Scientist: The site on glycine cleavage system H protein mixes acidic side chains with exposed valines, tyrosines and backbone groups. How does a nanobody cover such a surface when stripping water from polar groups is so costly?

The target is: MSDIPGDLKFLKSHEWVRIEDNNRAIVGISDHAQNLLGDLVYVELPNIGDHLDAGTTAAVIESVKAASDIYSPVTGKVIEVNTTLSDKPETINEDPYGEGWIMVIEMQAPEEISDLLSPDDYTKVLESDEH

The starting nanobody, our first template, is: QVQLQESGGGLVQAGGSLRLSCAASGTTLSVSSTGWYRQAPGKERELVAGIFRGGKIYYADSVKGRFTISRDNAKNTVYLQMNSLKPEDTAVYYCAVRRRSEANPGEYEAYWGQGTQVTVSS

Structure prediction before any mutation:
């Protein structure tokens, strides 16, 4: 049982989103996702200024045993990327909900937030995967 | 279809060197994540060295400083130079490439060669 932060929204593909003022959406992957992947060795970050459509690949994350696309939860423009991950991708393993953030998107369609999973709904996804 | 062909294995004395080669067809190594894995009898397969999509190179701690991975894009071939070999390096060495699945979007699949035996005698 992992603690699911109550201030986040989620995708079924295990990305988390923290919605902030000024249409900023901070994106990372959940503790469950980093556990499934194992020791991370590479993160392919988007470029600042990139336009992303909700549900499309924004980044790629690779571990010693697996790789996964990281999907944008929302439509918008990339305004920040966590450059620490270029040198220390294991930061995601160590602090997935804090320092392990991947990118910040300036949302162009904030109504898309209603399509994201609440922490309770995401907990149900995790419980389904355990069975 | 992706095909990987390893070569360069063999029997070598401790302290010696070998160079493994992996020629690829059906995929382009320069835009893929590729690496060398090894599996000793009774042990799980482990990643030894990798070149990831962004060009970042990884080495397992057990081989760092002794092994060098490189890629020749013109020949679509990845190499593993193994120096200062130890009996503990004895294993079947596999070349692998990881690429996005066509059947299951967002998932990645690994393709493997048949392996080449490296035996390091004391």
């Amino acid at each position: 049982m992992s603690d699911i932060p109550g201030d986040l929204k989620f995708l079924k593909s295990h990305e988390w989103v923290r919605i902030e003022d000024n249409n900023r959406a901070i994106v990372g992957i959940s503790d469950h996702a980093q556990n499934l992947l194992g020791d991370l060795v590479y993160v392919e970050l988007p470029n600042i200024g990139d336009h992303l459509d909700a549900g499309t690949t924004a980044a790629v994350i690779e571990s010693v045993k697996a790789a996964s696309d990281i999907y944008s939860p929302v439509t918008g423009k990339v305004i920040e990327v966590n450059t620490t991950l270029s040198d220390k991708p294991e930061t995601i393993n160590e602090d997935p909900y804090g320092e392990g953030w991947i990118m910040v998107i300036e949302m162009q369609a904030p109504e898309e937030i209603s399509d994201l999973l609440s922490p309770d709904d995401y907990t149900k996804v995790l419980e389904s995967d355990e069975h | 279809q992706v095909q990987l062909q390893e070569s360069g294995g063999g029997l070598v004395q401790a302290g010696g060197s070998l160079r493994l080669s992996c020629a690829a067809s059906g995929t382009t190594l320069s835009v893929s994540s590729t690496g060398w894995y090894r599996q000793a009898p009774g042990k799980e397969r482990e990643l030894v060295a990798g070149i990831f999509r962004g060009g970042k190179i990884y080495y397992a701690d057990s081989v760092k400083g002794r092994f060098t991975i490189s890629r020749d894009n013109a020949k679509n071939t990845v190499y593993l130079q193994m120096n200062s070999l130890k009996p503990e390096d004895t294993a079947v060495y596999y070349c692998a490439v990881r690429r996005r699945s066509e059947a299951n979007p967002g998932e990645y699949e690994a393709y493997w060669g048949q392996g080449t035996q490296v035996t390091v005698s004391s």

Colleague: We can compare each design with the template, meaning the best design so far. All structures and binding outcomes here are computed predictions, not laboratory measurements. Numbering runs sequentially along each chain, not by an antibody scheme.

Scientist: What does Y108E do in the binder's CDR3 loop?

Colleague: Predicted affinity falls sharply. Y108 lies against target A67, S68 and D69 and hydrogen-bonds to D69, whereas the glutamate design has no reliable binding pose. Losing the ring and putting an acid beside an acid probably both hurt.

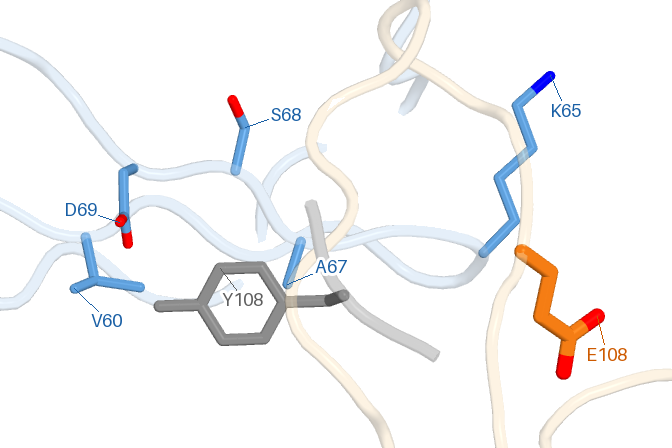
Y108E, overlaid on the template's pose, with the old side chain gray, the new one orange, and target V60, K65, A67, S68 and D69 blue. Here and below, any dashes link polar atoms that lie close in one sampled model; the text follows the consensus of the predictions, so the two can differ.

Scientist: And K56V, in CDR2?

Colleague: It scores level with the template, which stays. Valine still touches target Y42 but cannot make lysine's hydrogen bond to the target V41 backbone. Elsewhere, binder Y58 leaves target V64, and binder R98 gains a hydrogen bond to the target S63 backbone.

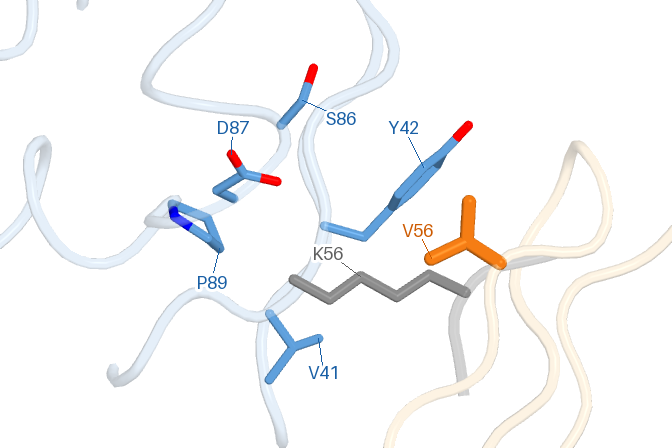
K56V with target V41, Y42 and S86.

Scientist: What about serine in CDR3, Y108S?

Colleague: That ranks far worse, again without a dependable pose. Serine is neutral and keeps a hydroxyl, so charge repulsion cannot explain both results here. The shared loss is the ring, which suggests that its packing along target A67 to D69 matters.

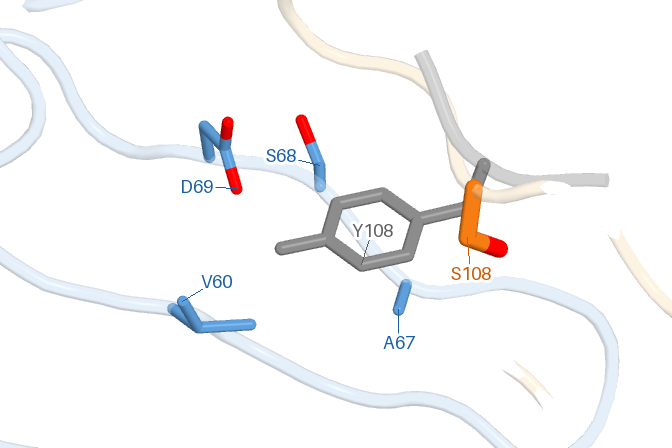
Y108S with target V60, A67, S68 and D69.

Scientist: How does F52V fare in CDR2?

Colleague: It is expected to reduce affinity. F52 spans target V41, Y42 and E62, while valine reaches only Y42. Binder L47 and Y58 also shift from target V64 to V41 and Y42, respectively. Valine is hydrophobic but apparently too small for this patch.

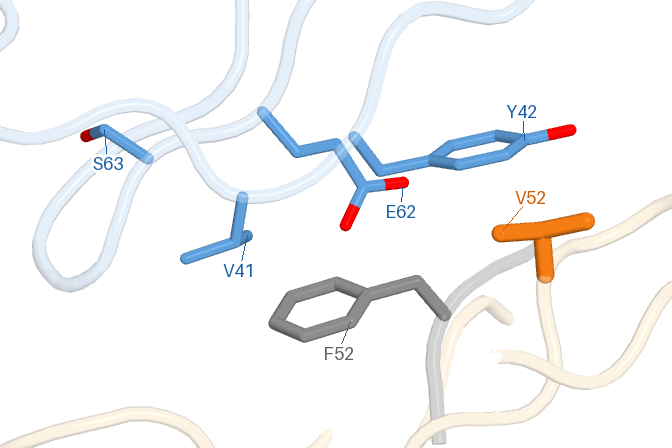
F52V with target V41, Y42, E62 and S63.

Scientist: What happens with K56T?

Colleague: Predicted affinity is essentially unchanged, and the template keeps lysine. Like valine, threonine retains the contact with target Y42 and gives up the hydrogen bond to target V41. Neither that bond nor the positive charge seems necessary.

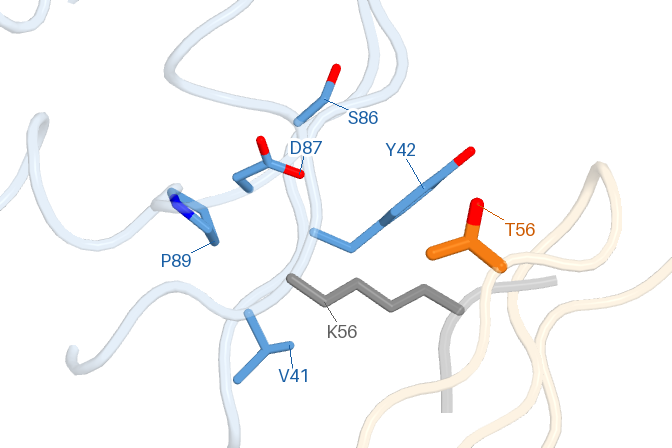
K56T with target V41, Y42 and S86.

Scientist: And Y58K, further along CDR2?

Colleague: It scores above the template and replaces it. Tyrosine rests on target V41 and V64; lysine instead meets target Y42 and hydrogen-bonds to the S86 backbone. In the binder's framework, Y37 now covers target V64 and L47 moves to target V41. Binder R98 trades packing on target A66 and A67 for a bond to the S63 backbone. The gain may come from lysine's new bond, this wider resettling, or both.

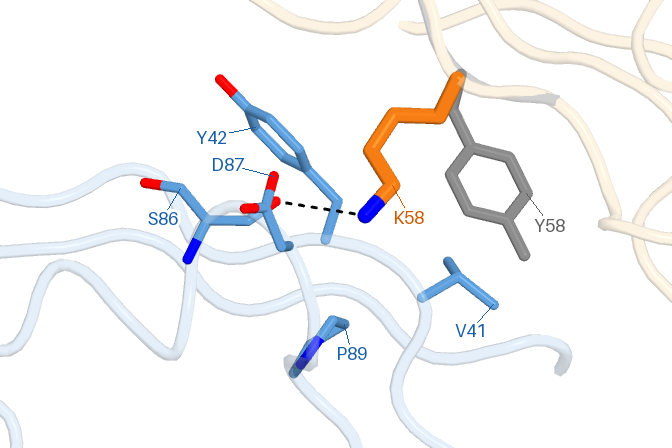
Y58K, with the old binder overlaid on the new pose, beside target V41, Y42 and S86.

Scientist: What if CDR3 takes R98E, R100I and Y108V together?

Colleague: The combination is expected to hurt greatly, and no pose is trustworthy. In the template, R98 forms a salt bridge with target E62, R100 forms one with target D69, and Y108 lies across target V60 and A67 to D69. The design gives up both positive charges and the ring, so it cannot tell us which loss matters most.

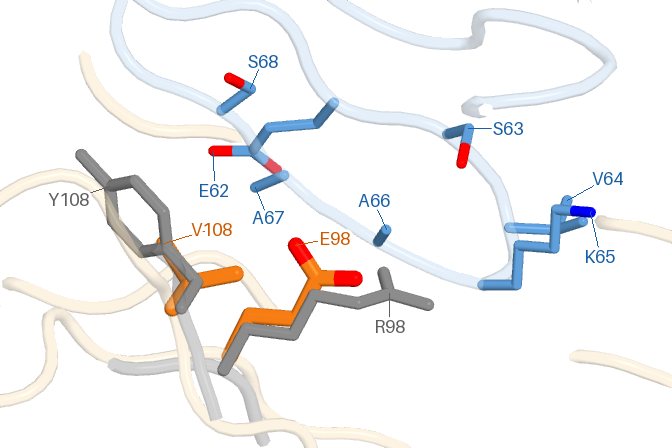
Y108V and R98E with the target stretch from E62 to S68.

Scientist: What does R98Q do alone?

Colleague: It scores far below the template. Arginine pairs with target E62 and hydrogen-bonds to the backbone of S63 and V64. Glutamine instead touches target A66 and bonds to the A67 backbone, while binder Y108 loses its packing against target D69. A neutral hydrogen-bond donor seems a poor substitute for arginine's charge and reach.

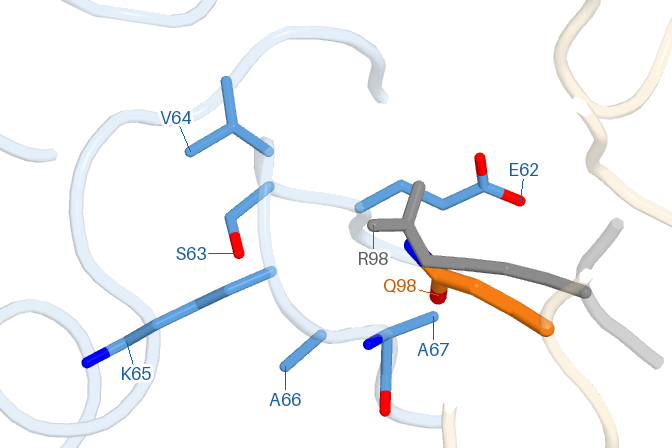
R98Q with the target stretch from E62 to A67.

Scientist: And threonine there, R98T?

Colleague: Predicted affinity falls steeply, and the binder cannot be placed with confidence. Short, uncharged threonine presumably cannot link target E62 to the neighbouring backbone as arginine does, which agrees with the glutamine result.

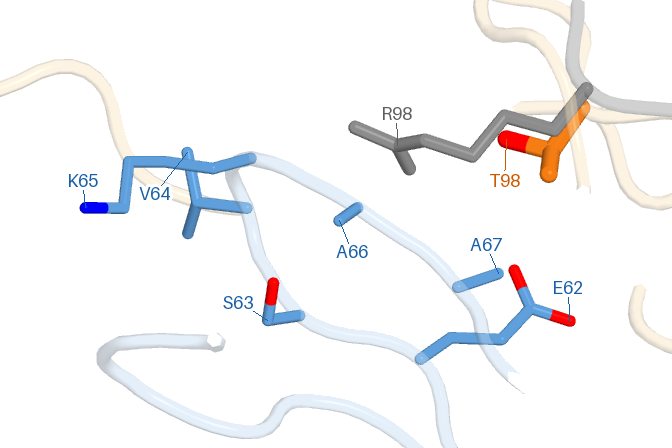
R98T with the target stretch from E62 to A67.

Scientist: What about G54K in CDR2?

Colleague: This mutation is expected to enhance affinity and joins Y58K in the template. Glycine has no lasting contact, while lysine lies against target E44 and forms a salt bridge with it. Binder R53 also picks up target V60, and binder K58 loses target Y42. Reaching the acidic side chain plausibly explains the gain.

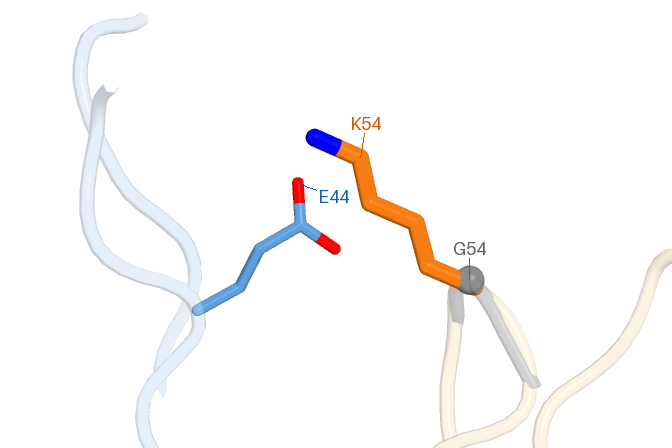
G54K with target E44.

Scientist: Next door, how does R53G do?

Colleague: It ranks about the same, so the template stays. Arginine's salt bridge to target E44 and its packing with target E44 and V60 disappear, as does binder K54's salt bridge. The hydrogen bond from this position's backbone to target Y42 survives. Those salt bridges are apparently worth less than they look, perhaps because water competes for them.

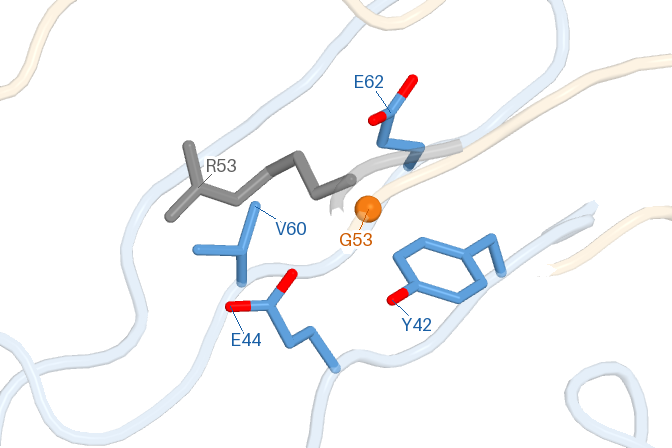
R53G with target Y42, E44, V60 and E62.

Scientist: Suppose R53G comes with V31S in CDR1 and E107T in CDR3?

Colleague: Predicted affinity holds roughly steady, and the set is not adopted. Binder positions 31 and 107 have no persistent target contact before or after, and G53 only grazes target Y42 and E44. Again the arginine seems dispensable.

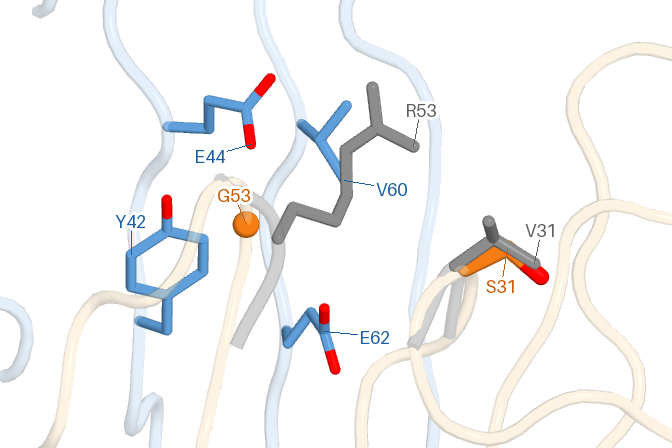
R53G and V31S with target Y42, E44, V60 and E62.

Scientist: And R53G with K56V and, in CDR3, G106D?

Colleague: That design ranks better and becomes the template. G53 keeps its backbone bond to target Y42, and V56 sits against the same residue. D106 only brushes target D69 and Y71, much as glycine does. Binder K54 loses its salt bridge, and binder Y108 loses target V60. These contacts do not explain the gain. R53G and K56V are each neutral alone on earlier templates, but G106D is not isolated, so the credit belongs to the combination.

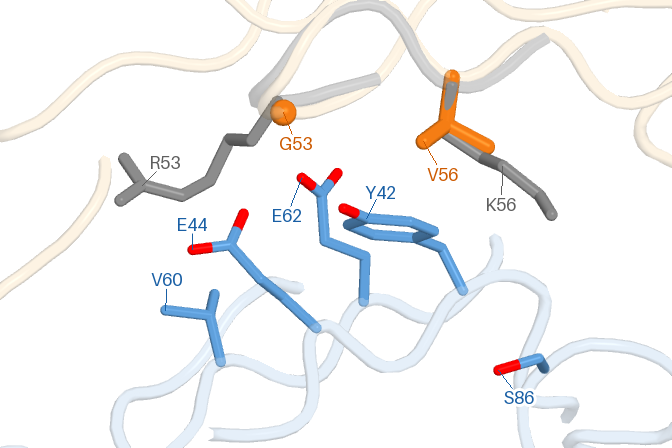
R53G and K56V with target Y42, E44, V60, E62 and S86.

Scientist: What does R100N do in CDR3?

Colleague: It is expected to reduce affinity severely, leaving no credible pose. R100 forms a salt bridge with target D69, which the shorter, neutral asparagine cannot reproduce. Unlike the arginine at binder position 53, this one appears to anchor the interface.

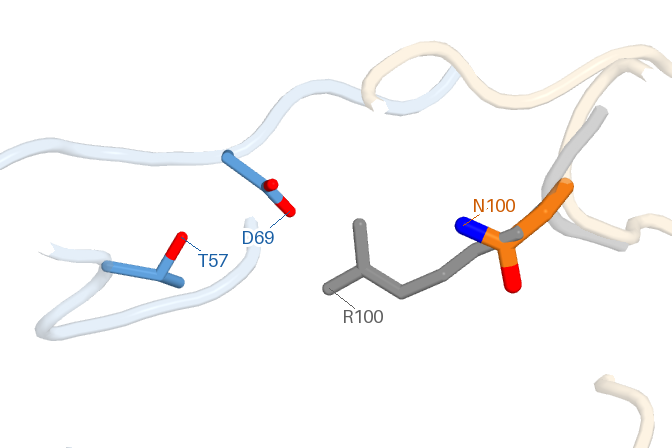
R100N with target T57 and D69.

Scientist: And K58L in CDR2?

Colleague: It scores below the template, so lysine stays. Leucine leans on target Y42 but cannot hydrogen-bond to the target S86 backbone, and binder G53 loses its bond to target Y42. Lysine outranks both tyrosine and leucine here, suggesting that a long, flexible donor serves better than hydrophobic bulk.

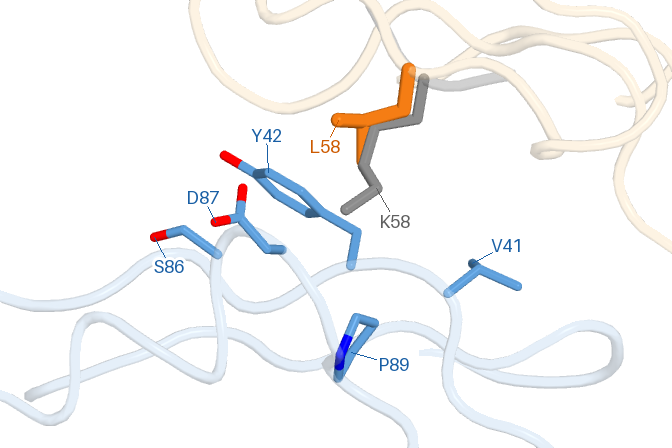
K58L with target V41, Y42 and S86.

Scientist: Which design is best overall?

Colleague: The one carrying R53G, G54K, K56V, Y58K and G106D. It ranks far better than the start, and its interface is confidently predicted.

Its sequence is: QVQLQESGGGLVQAGGSLRLSCAASGTTLSVSSTGWYRQAPGKERELVAGIFGKGVIKYADSVKGRFTISRDNAKNTVYLQMNSLKPEDTAVYYCAVRRRSEANPDEYEAYWGQGTQVTVSS

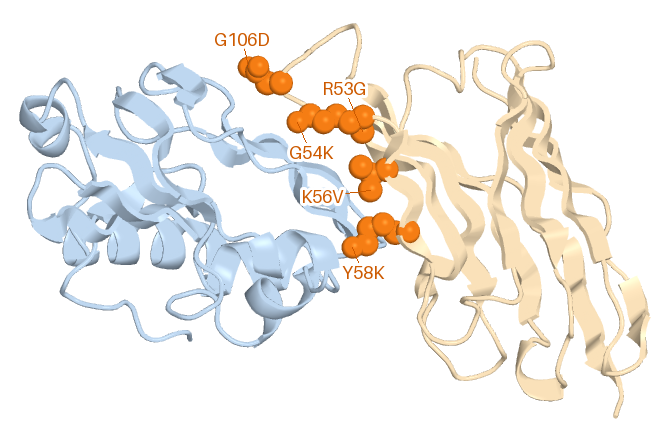
The whole final complex, with the target pale blue, the binder pale orange and side chains that differ from the start as orange spheres.

Scientist: So what does this target want from a binder?

Colleague: The predictions favor positive charge in particular places, supported by aromatic packing. In CDR3, that means R98 at target E62 and the adjoining backbone, R100 at target D69, and the Y108 ring along target A67 to D69. In CDR2, they favor F52 across target V41, Y42 and E62, K58 reaching the target S86 backbone, and K54 beside target E44. The binder's framework adds cover over target V41 and V64.

Binder position 53 tolerates glycine, and position 56 accepts lysine, valine or threonine against target Y42. The predictions argue against replacing either ring with a smaller side chain, neutralizing binder R98 or R100, or trading the hydrogen bond of binder K58 for hydrophobic contact.